Changes to a minibinder for a Streptomyces tail assembly chaperone

A tryptophan on one of the target's helices stood in the middle of the site, with nonpolar side chains beside it and acidic ones around the rim. The target was a Streptomyces tail assembly chaperone, possibly one domain of it, and the binder was a 72-residue minibinder with two helices. Every structure and outcome here was computed, and nothing was measured at the bench.

Target sequence: MATVVSTADYTQKIAEDIPARIGSVSMTARCPKDVVWNELAKRHEAGDTSGSESMLMYLSAAIFGTDNGEKIRAMLDDPDNREVTYTSLGGVIGYLVEKWGPEAQAHFEALQAGTGNRQARRLAAKKTTAKKTAAKQVPRKRAAASRR

Starting binder: SMTVRDRIQLARILLRFNRYNYYIQVFRVREAVRSGRISEDEGSRIIRELRRAARRTMRSLRKDLRELEAQQ

Structure prediction before any mutation:
Amino acid sequence: MATVVSTADYTQKIAEDIPARIGSVSMTARCPKDVVWNELAKRHEAGDTSGSESMLMYLSAAIFGTDNGEKIRAMLDDPDNREVTYTSLGGVIGYLVEKWGPEAQAHFEALQAGTGNRQARRLAAKKTTAKKTAAKQVPRKRAAASRR
Amino acid sequence: SMTVRDRIQLARILLRFNRYNYYIQVFRVREAVRSGRISEDEGSRIIRELRRAARRTMRSLRKDLRELEAQQ
């Protein structure tokens, strides 16, 4: 059986995809890549006061996909769609961010406990030699905290 | 159009993405160090700049939040 080598096989998954429903439309929410956040930060620093709606729409398209972002705009603009509002959409996105944030933070903390701390301790040991006051912070409890 | 309450909600969402983005960026730098693509010293320098940028964005968003909350 031939195996296709893919960038997907080498992507470290930091946050899970989440099934969502916006109005009557089912969608898959994907945690945005860093380039999305970089763009959002740029738009925010530009200070456009009308930009809040634009930023929310950009974020929606990044999370749900461009086609679904357009469906969300259509539902927001539909006066007969009482369910999909900026409030309810923001609620869904707020939920997604709450779910993704702890996963990303847990992943970052696991890296610090496993790799970052090892290197920092090697550098500190090289500098101070035996003064391992490690602050009595029992590093093994923190090293074992690769929990979320 | 978005209410003041909706804009507050968005600002809080953006604050959380700012922190999440910082975690991802640091993770990528540390992978580059581990794989040998950059040195430990260069990785540390990049991480300091990433933290500084994340803190600037955080402060800006918190300022927006205070101003929005004053409008309620």
């Amino acid at each position: 059986m031939a195996t296709v080598v893919s960038t997907a096989d080498y992507t470290q998954k930091i946050a899970e995809d989440i099934p969502a429903r916006i109005g009557s439309v089912s969608m898959t929410a994907r945690c945005p890549k860093d380039v999305v956040w970089n763009e959002l930060a740029k738009r925010h620093e530009a200070g456009d006061t009308s930009g809040s709606e634009s930023m929310l729409m950009y974020l929606s398209a990044a999370i749900f996909g461009t086609d679904n972002g357009e469906k969300i705009r259509a539902m927001l603009d539909d006066p007969d769609n009482r369910e999909v509002t900026y409030t309810s959409l923001g609620g869904v996105i707020g939920y997604l961010v709450e779910k993704w944030g702890p996963e990303a933070q847990a992943h970052f903390e696991a890296l610090q406990a496993g790799t970052g701390n090892r290197q920092a301790r090697r550098l500190a040991a090289k500098k101070t030699t035996a003064k391992k006051t490690a602050a009595k912070q029992v590093p093994r409890k923190r090293a074992a905290a690769s929990r979320r | 159009s978005m209410t003041v309450r909706d804009r507050i909600q968005l600002a809080r969402i953006l604050l959380r993405f700012n922190r999440y983005n910082y975690y991802i960026q640091v993770f990528r730098v540390r992978e580059a160090v581990r794989s040998g693509r950059i040195s430990e010293d260069e990785g540390s320098r990049i991480i300091r700049e990433l933290r500084r940028a994340a803190r600037r964005t955080m402060r800006s968003l918190r300022k927006d939040l205070r101003e929005l909350e004053a409008q309620q």

The binder's first helix made most of the contacts, with L14, F17, N18 and N21 gathered around target W37. Its second helix reached target W37 and H44. This design was the first reference, and each candidate was built from and compared with the reference of the moment.

The first candidate changed D to E at position 6, L to F at position 10, F to Y at position 27 and R to L at position 30. The modelled interface improved, and this became the reference. Binder F10 reached beyond target S52 to M55 and L56, while E6 added a hydrogen bond to the backbone of target T87. Farther along the helix, Y27 hydrogen-bonded to target Q12, and L30 settled against target L111 and A120 where arginine had only grazed the surface. Fuller nonpolar packing may have helped, but the pose shifted and no single change could be credited.

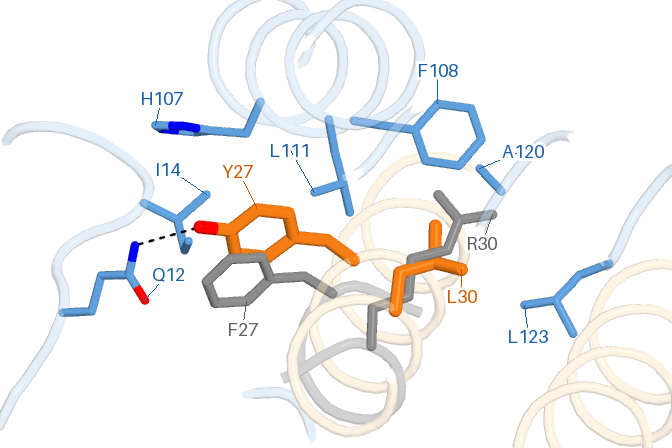
F to Y at position 27 and R to L at position 30 near target Q12, H107 and L111, with old side chains gray, new ones orange and target residues blue. Here and below, any dashes link polar atoms that lie close in one sampled model; some don't hold up in repeat predictions, and the text doesn't count them.

Changing F to L at position 17 and R to H at position 34 left the prediction about level, so the reference stood. Binder L17 lost target P32 but still met W37, L59 and V97, suggesting that a smaller hydrophobic residue could serve this patch. Binder H34 gave up only faint contact with target T115 and Q119.

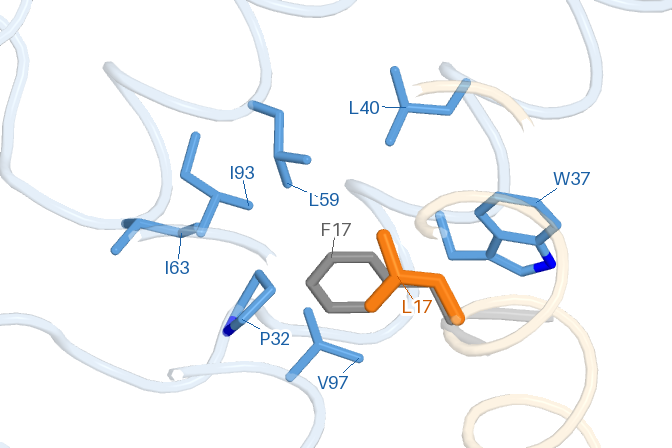
F to L at position 17 among target P32, W37, L59 and V97.

The next candidate combined R to K at position 19, N to S at position 21, E to P at position 40 and D to A at position 41. The calculation had no clear preference, and none was kept. Although the pose moved, binder S21 lay against target W37 as asparagine had. The other positions made marginal contact at most, before or after, which probably explained the tolerance.

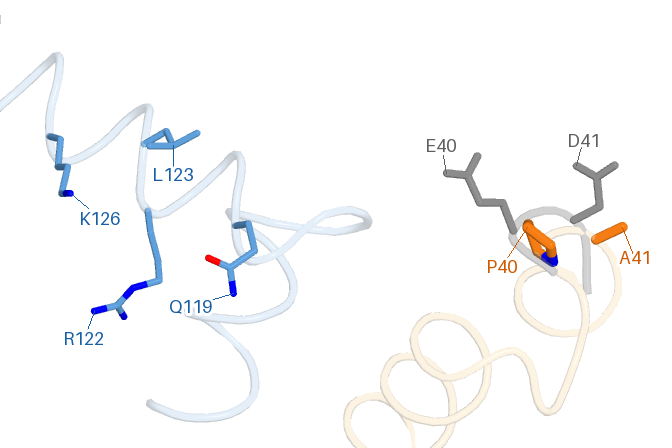
E to P at position 40 and D to A at position 41, with target Q119, R122 and L123.

F to L at position 10, R to L at position 16, Y to F at position 20 and Y to E at position 27 together gave a far poorer predicted binder, which was dropped. It could not be placed reliably on the target, so only the old contacts offered clues. Leucine could not reproduce the salt bridge from binder R16 to target E98, and glutamate put a charge where binder Y27 had rested on target I14, H107 and L111. Either might have been costly, as might shrinking the side chain that covered target M55 and L56.

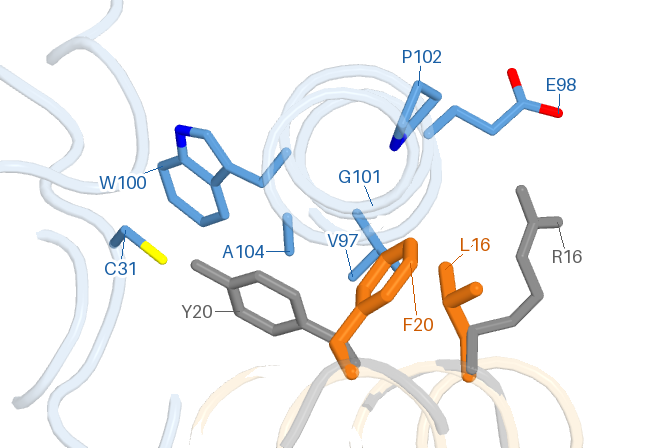
Y to F at position 20 and R to L at position 16, laid onto the earlier pose near target V97, E98 and W100.

With N to M at position 18, Y to M at position 23, S to L at position 60 and D to Q at position 64, the modelled interface deteriorated, and the reference stayed. Binder M18 reached target L40 and A41 but gave up the hydrogen bond to W37. Binder M23 lost target F108, and L60 traded a hydrogen bond to target H44 for contact with E45, while binder Q64 kept its bond to H44. In the shifted pose, binder F17 also left target L59. The added nonpolar surface apparently did not repay these losses.

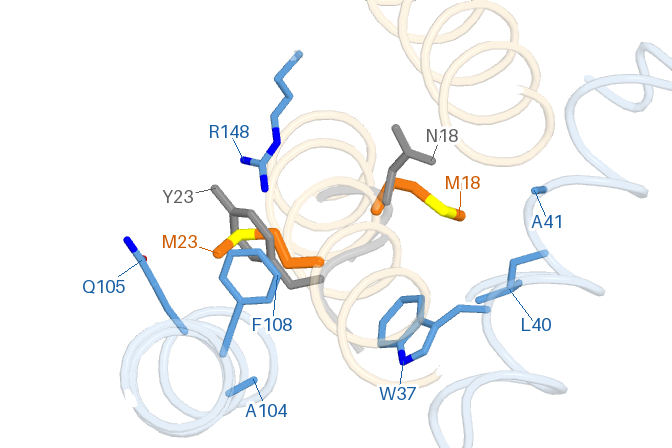
Y to M at position 23 and N to M at position 18, with target W37, L40, Q105 and F108.

Another candidate carried F to M at position 10, F to L at position 17, N to M at position 18 and E to V at position 40. It was strongly disfavored by the calculation and set aside. The binder moved, its M10 meeting target G51 in place of S52 and its V40 touching target L123. Both L14 and M18 of the binder were now off target W37. Since L17 had been tolerated earlier, suspicion fell more on positions 10 and 18, or on removing both phenylalanine rings at once.

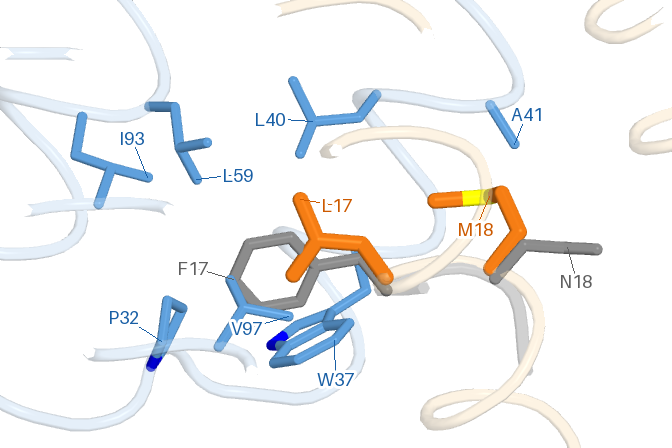
F to L at position 17 and N to M at position 18 near target W37, L40, A41 and L59.

R to Y at position 16 was paired with D to I at position 41. The modelled interface deteriorated sharply, and neither was retained. Binder Y16 kept target V97 and hydrogen-bonded to the backbone of G101, but the salt bridge to E98 was gone. The pose shifted, and binder Y27 no longer packed against target Q12 or H107. Position 41 had no stable contact in either form, making the loss of arginine the likelier cause.

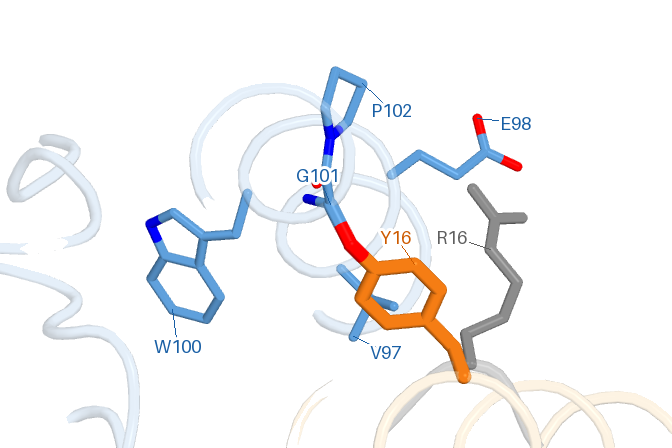
R to Y at position 16 beside target V97, E98 and G101.

Y to L at position 20 and T to I at position 57 produced a better predicted binder, which became the reference. Binder L20 kept target W100 while releasing C31, G101 and A104, and binder F17 now reached W100 too. On the second helix, I57 met target A41, whereas threonine had met W37. The aliphatic side chains may have fitted these surfaces more comfortably, though their contributions were not separated.

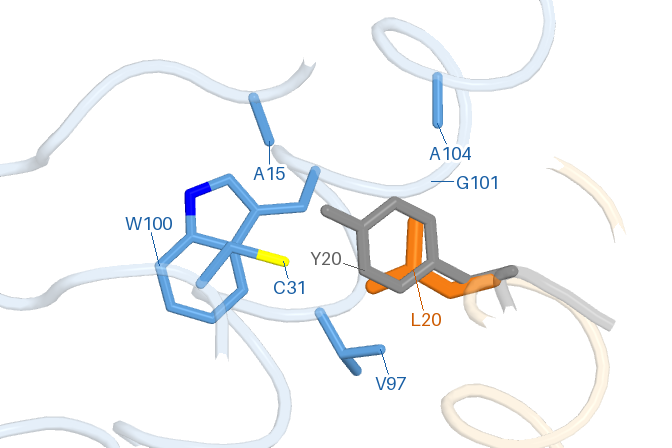
Y to L at position 20 with target C31, W100, G101 and A104.

On its own, N to H at position 21 made little difference to the prediction and was not adopted. The histidine retained contact with target W37 and formed hydrogen bonds to it and to D34, while binder Q25 lost its contact with D34. Extra hydrogen bonds thus brought no evident net gain.

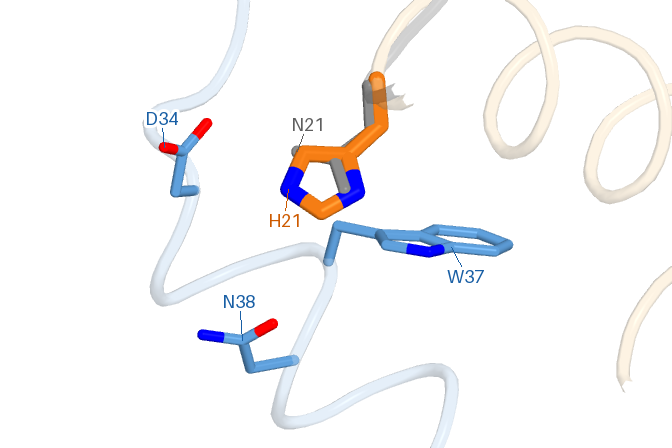
N to H at position 21 near target D34, W37 and N38.

I to R at position 24, also made alone, was favored by the calculation and carried forward. The arginine still lay against target I14, and it added a hydrogen bond to the backbone of P32 and a salt bridge with D34. A long, positive side chain seemed to suit this acidic edge. The gain came despite loss of the hydrogen bond from binder N18 to target W37, so that bond appeared dispensable.

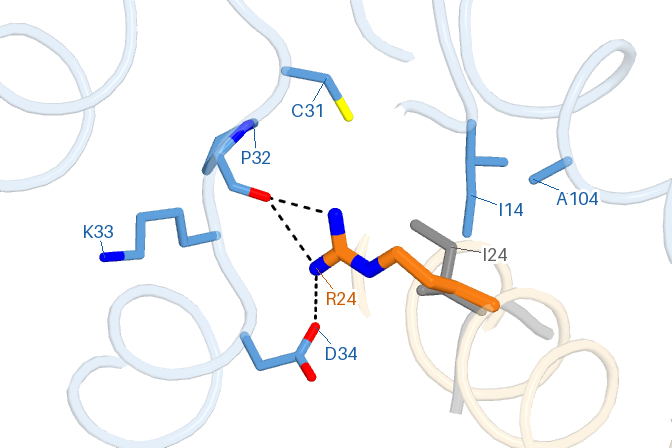
I to R at position 24 with target I14, P32 and D34.

Next came R to F at position 5, N to Y at position 21, R to H at position 34 and L to Y at position 61. This was a poorer predicted binder, and the reference held. Binder Y21 lay on target D34 and W37 and hydrogen-bonded to N38, but binder N18 and I57 lost W37, and Q25 lost its bond to D34. Binder F5 only brushed target T87, H34 met target T115, and Y61 stayed on target H44. Serine and histidine had been tolerated at position 21, so the larger tyrosine may have crowded its neighbors.

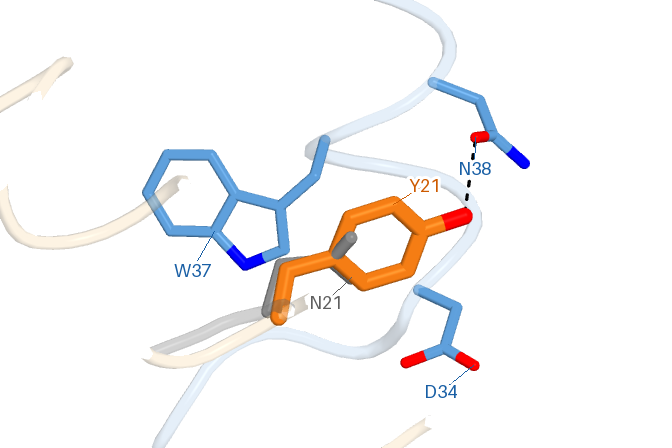
N to Y at position 21 beside target D34, W37 and N38.

After F to M at position 17, S to A at position 35, E to P at position 40 and I to L at position 57, the modelled interface was about as good as before, and the set was not kept. Binder M17 covered target W37, L40, L59 and V97, and binder L57 spread from W37 to A41 and H44. Salt bridges from binder E40 to target R122 and from binder R56 to target E45 disappeared, perhaps offsetting the added packing.

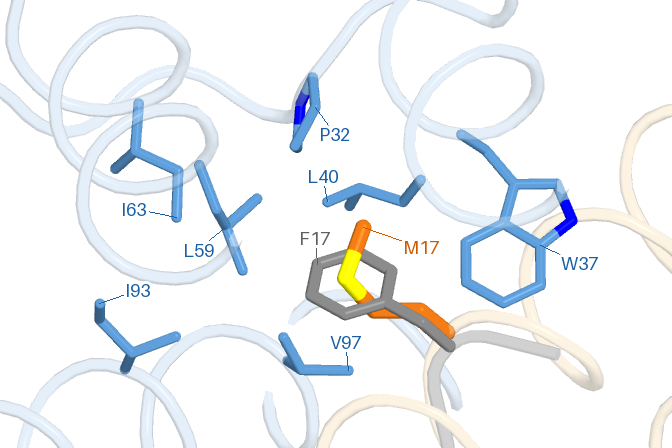
F to M at position 17 among target W37, L40, L59 and V97.

Tested singly, S to A at position 35 was neutral in the calculation and was left out. Neither side chain made lasting contact with the target.

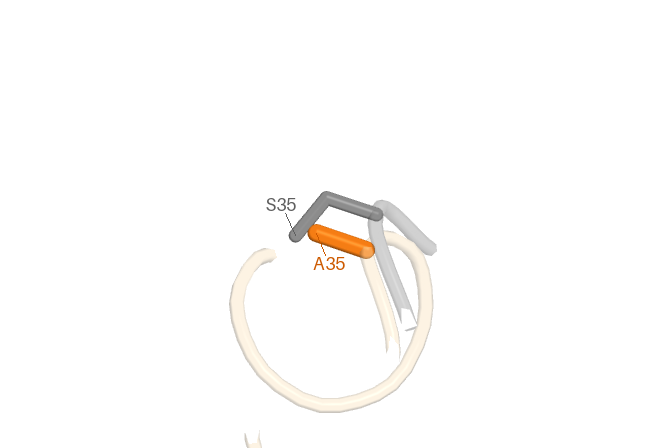
S to A at position 35, with no target residue close enough to draw.

Y to H at position 23, V to Y at position 26 and Y to H at position 27 yielded a comparable predicted binder, leaving the reference in place. In a shifted pose, binder H23 hydrogen-bonded to target H107 and Y26 moved from target F108 to H107, while binder H27 kept little of tyrosine's packing. Binder L30 lost target L111. This stretch seemed to have exchanged one workable arrangement for another.

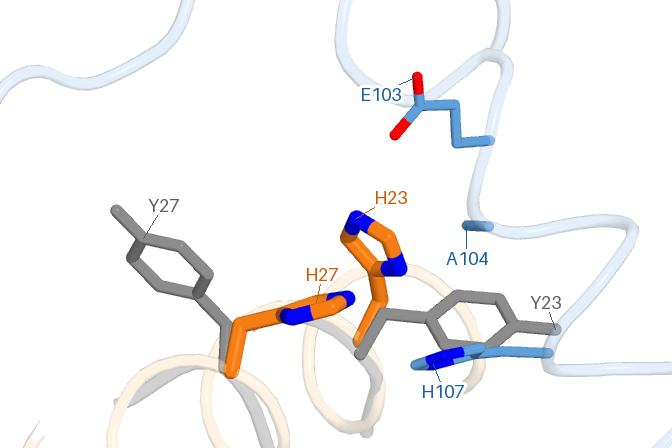
Y to H at positions 23 and 27 near target E103, A104 and H107, with the old binder laid onto the new pose.

A further candidate changed R to Q at position 7, V to S at position 26 and D to S at position 64. The calculation favored it, and it became the reference. Binder S26 stayed against target F108, while Q7 and S64 only skimmed target S52 and H44, respectively, much like their predecessors. Binder F17 regained target W100, and E6 lost its bond to the backbone of target T87. These small differences did not clearly explain the gain.

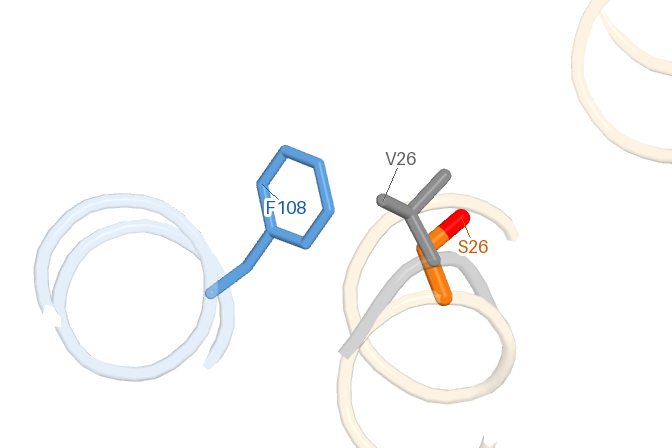
V to S at position 26 next to target F108.

R to Q at position 51 with M to V at position 58 left the prediction essentially unchanged, and neither was taken up. Both second-helix positions lacked stable target contact before and after, and the return of binder E6's bond to the backbone of target T87 brought no clear benefit.

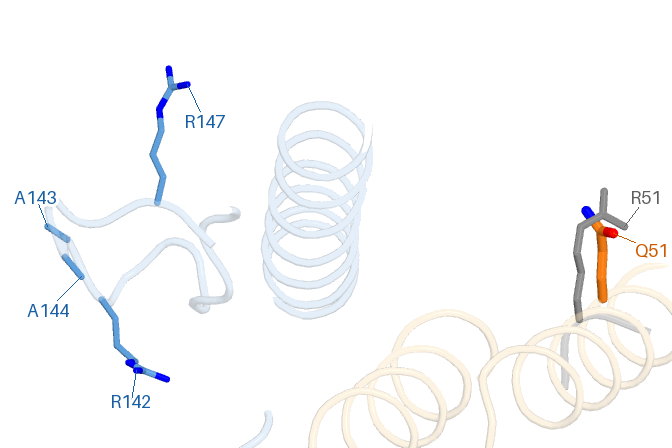
R to Q at position 51, with target R142, A143, A144 and R147.

The best design overall was the reference carrying E6, Q7, F10, L20, R24, S26, Y27, L30, I57 and S64. It was a far better predicted binder than the start, and its interface was modelled with confidence.

Final binder: SMTVREQIQFARILLRFNRLNYYRQSYRVLEAVRSGRISEDEGSRIIRELRRAARRIMRSLRKSLRELEAQQ

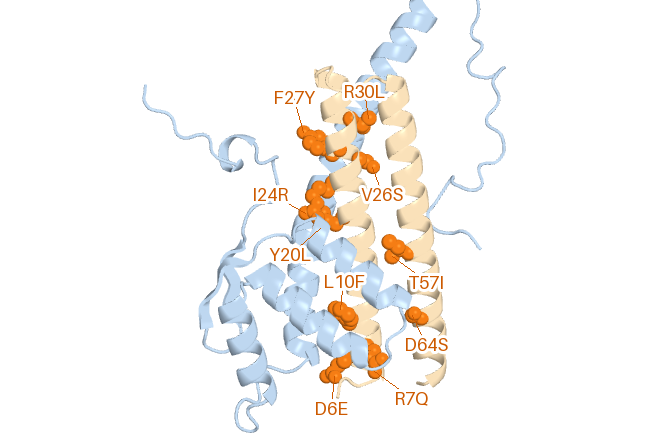
The whole final complex, with the target pale blue, the binder pale orange and side chains that differ from the start as orange spheres.

For this target, the predictions favored a long helix with a hydrophobic face. That face placed binder F10 on target M55 and L56, I13 on target G90, I93 and G94, L14 on target W37, and L20 on target W100. Binder position 17, between target W37, L59 and V97, accepted phenylalanine, leucine or methionine. Arginines at binder positions 16 and 24 paired with target E98 and D34, with the benefit of R24 shown in isolation, and binder R28 also met D34. Binder Y23, Y27 and L30 covered the region around target F108 and L111, although another arrangement there did about as well. The second helix added polar contacts to target H44 and E45.

Beside target W37, the predictions favored keeping asparagine at binder position 18 and a polar residue of modest size at 21. They disfavored candidates that removed binder R16, shrank F10, or introduced M18, Y21 or E27, though each of those changes came with others and none was shown to be harmful alone.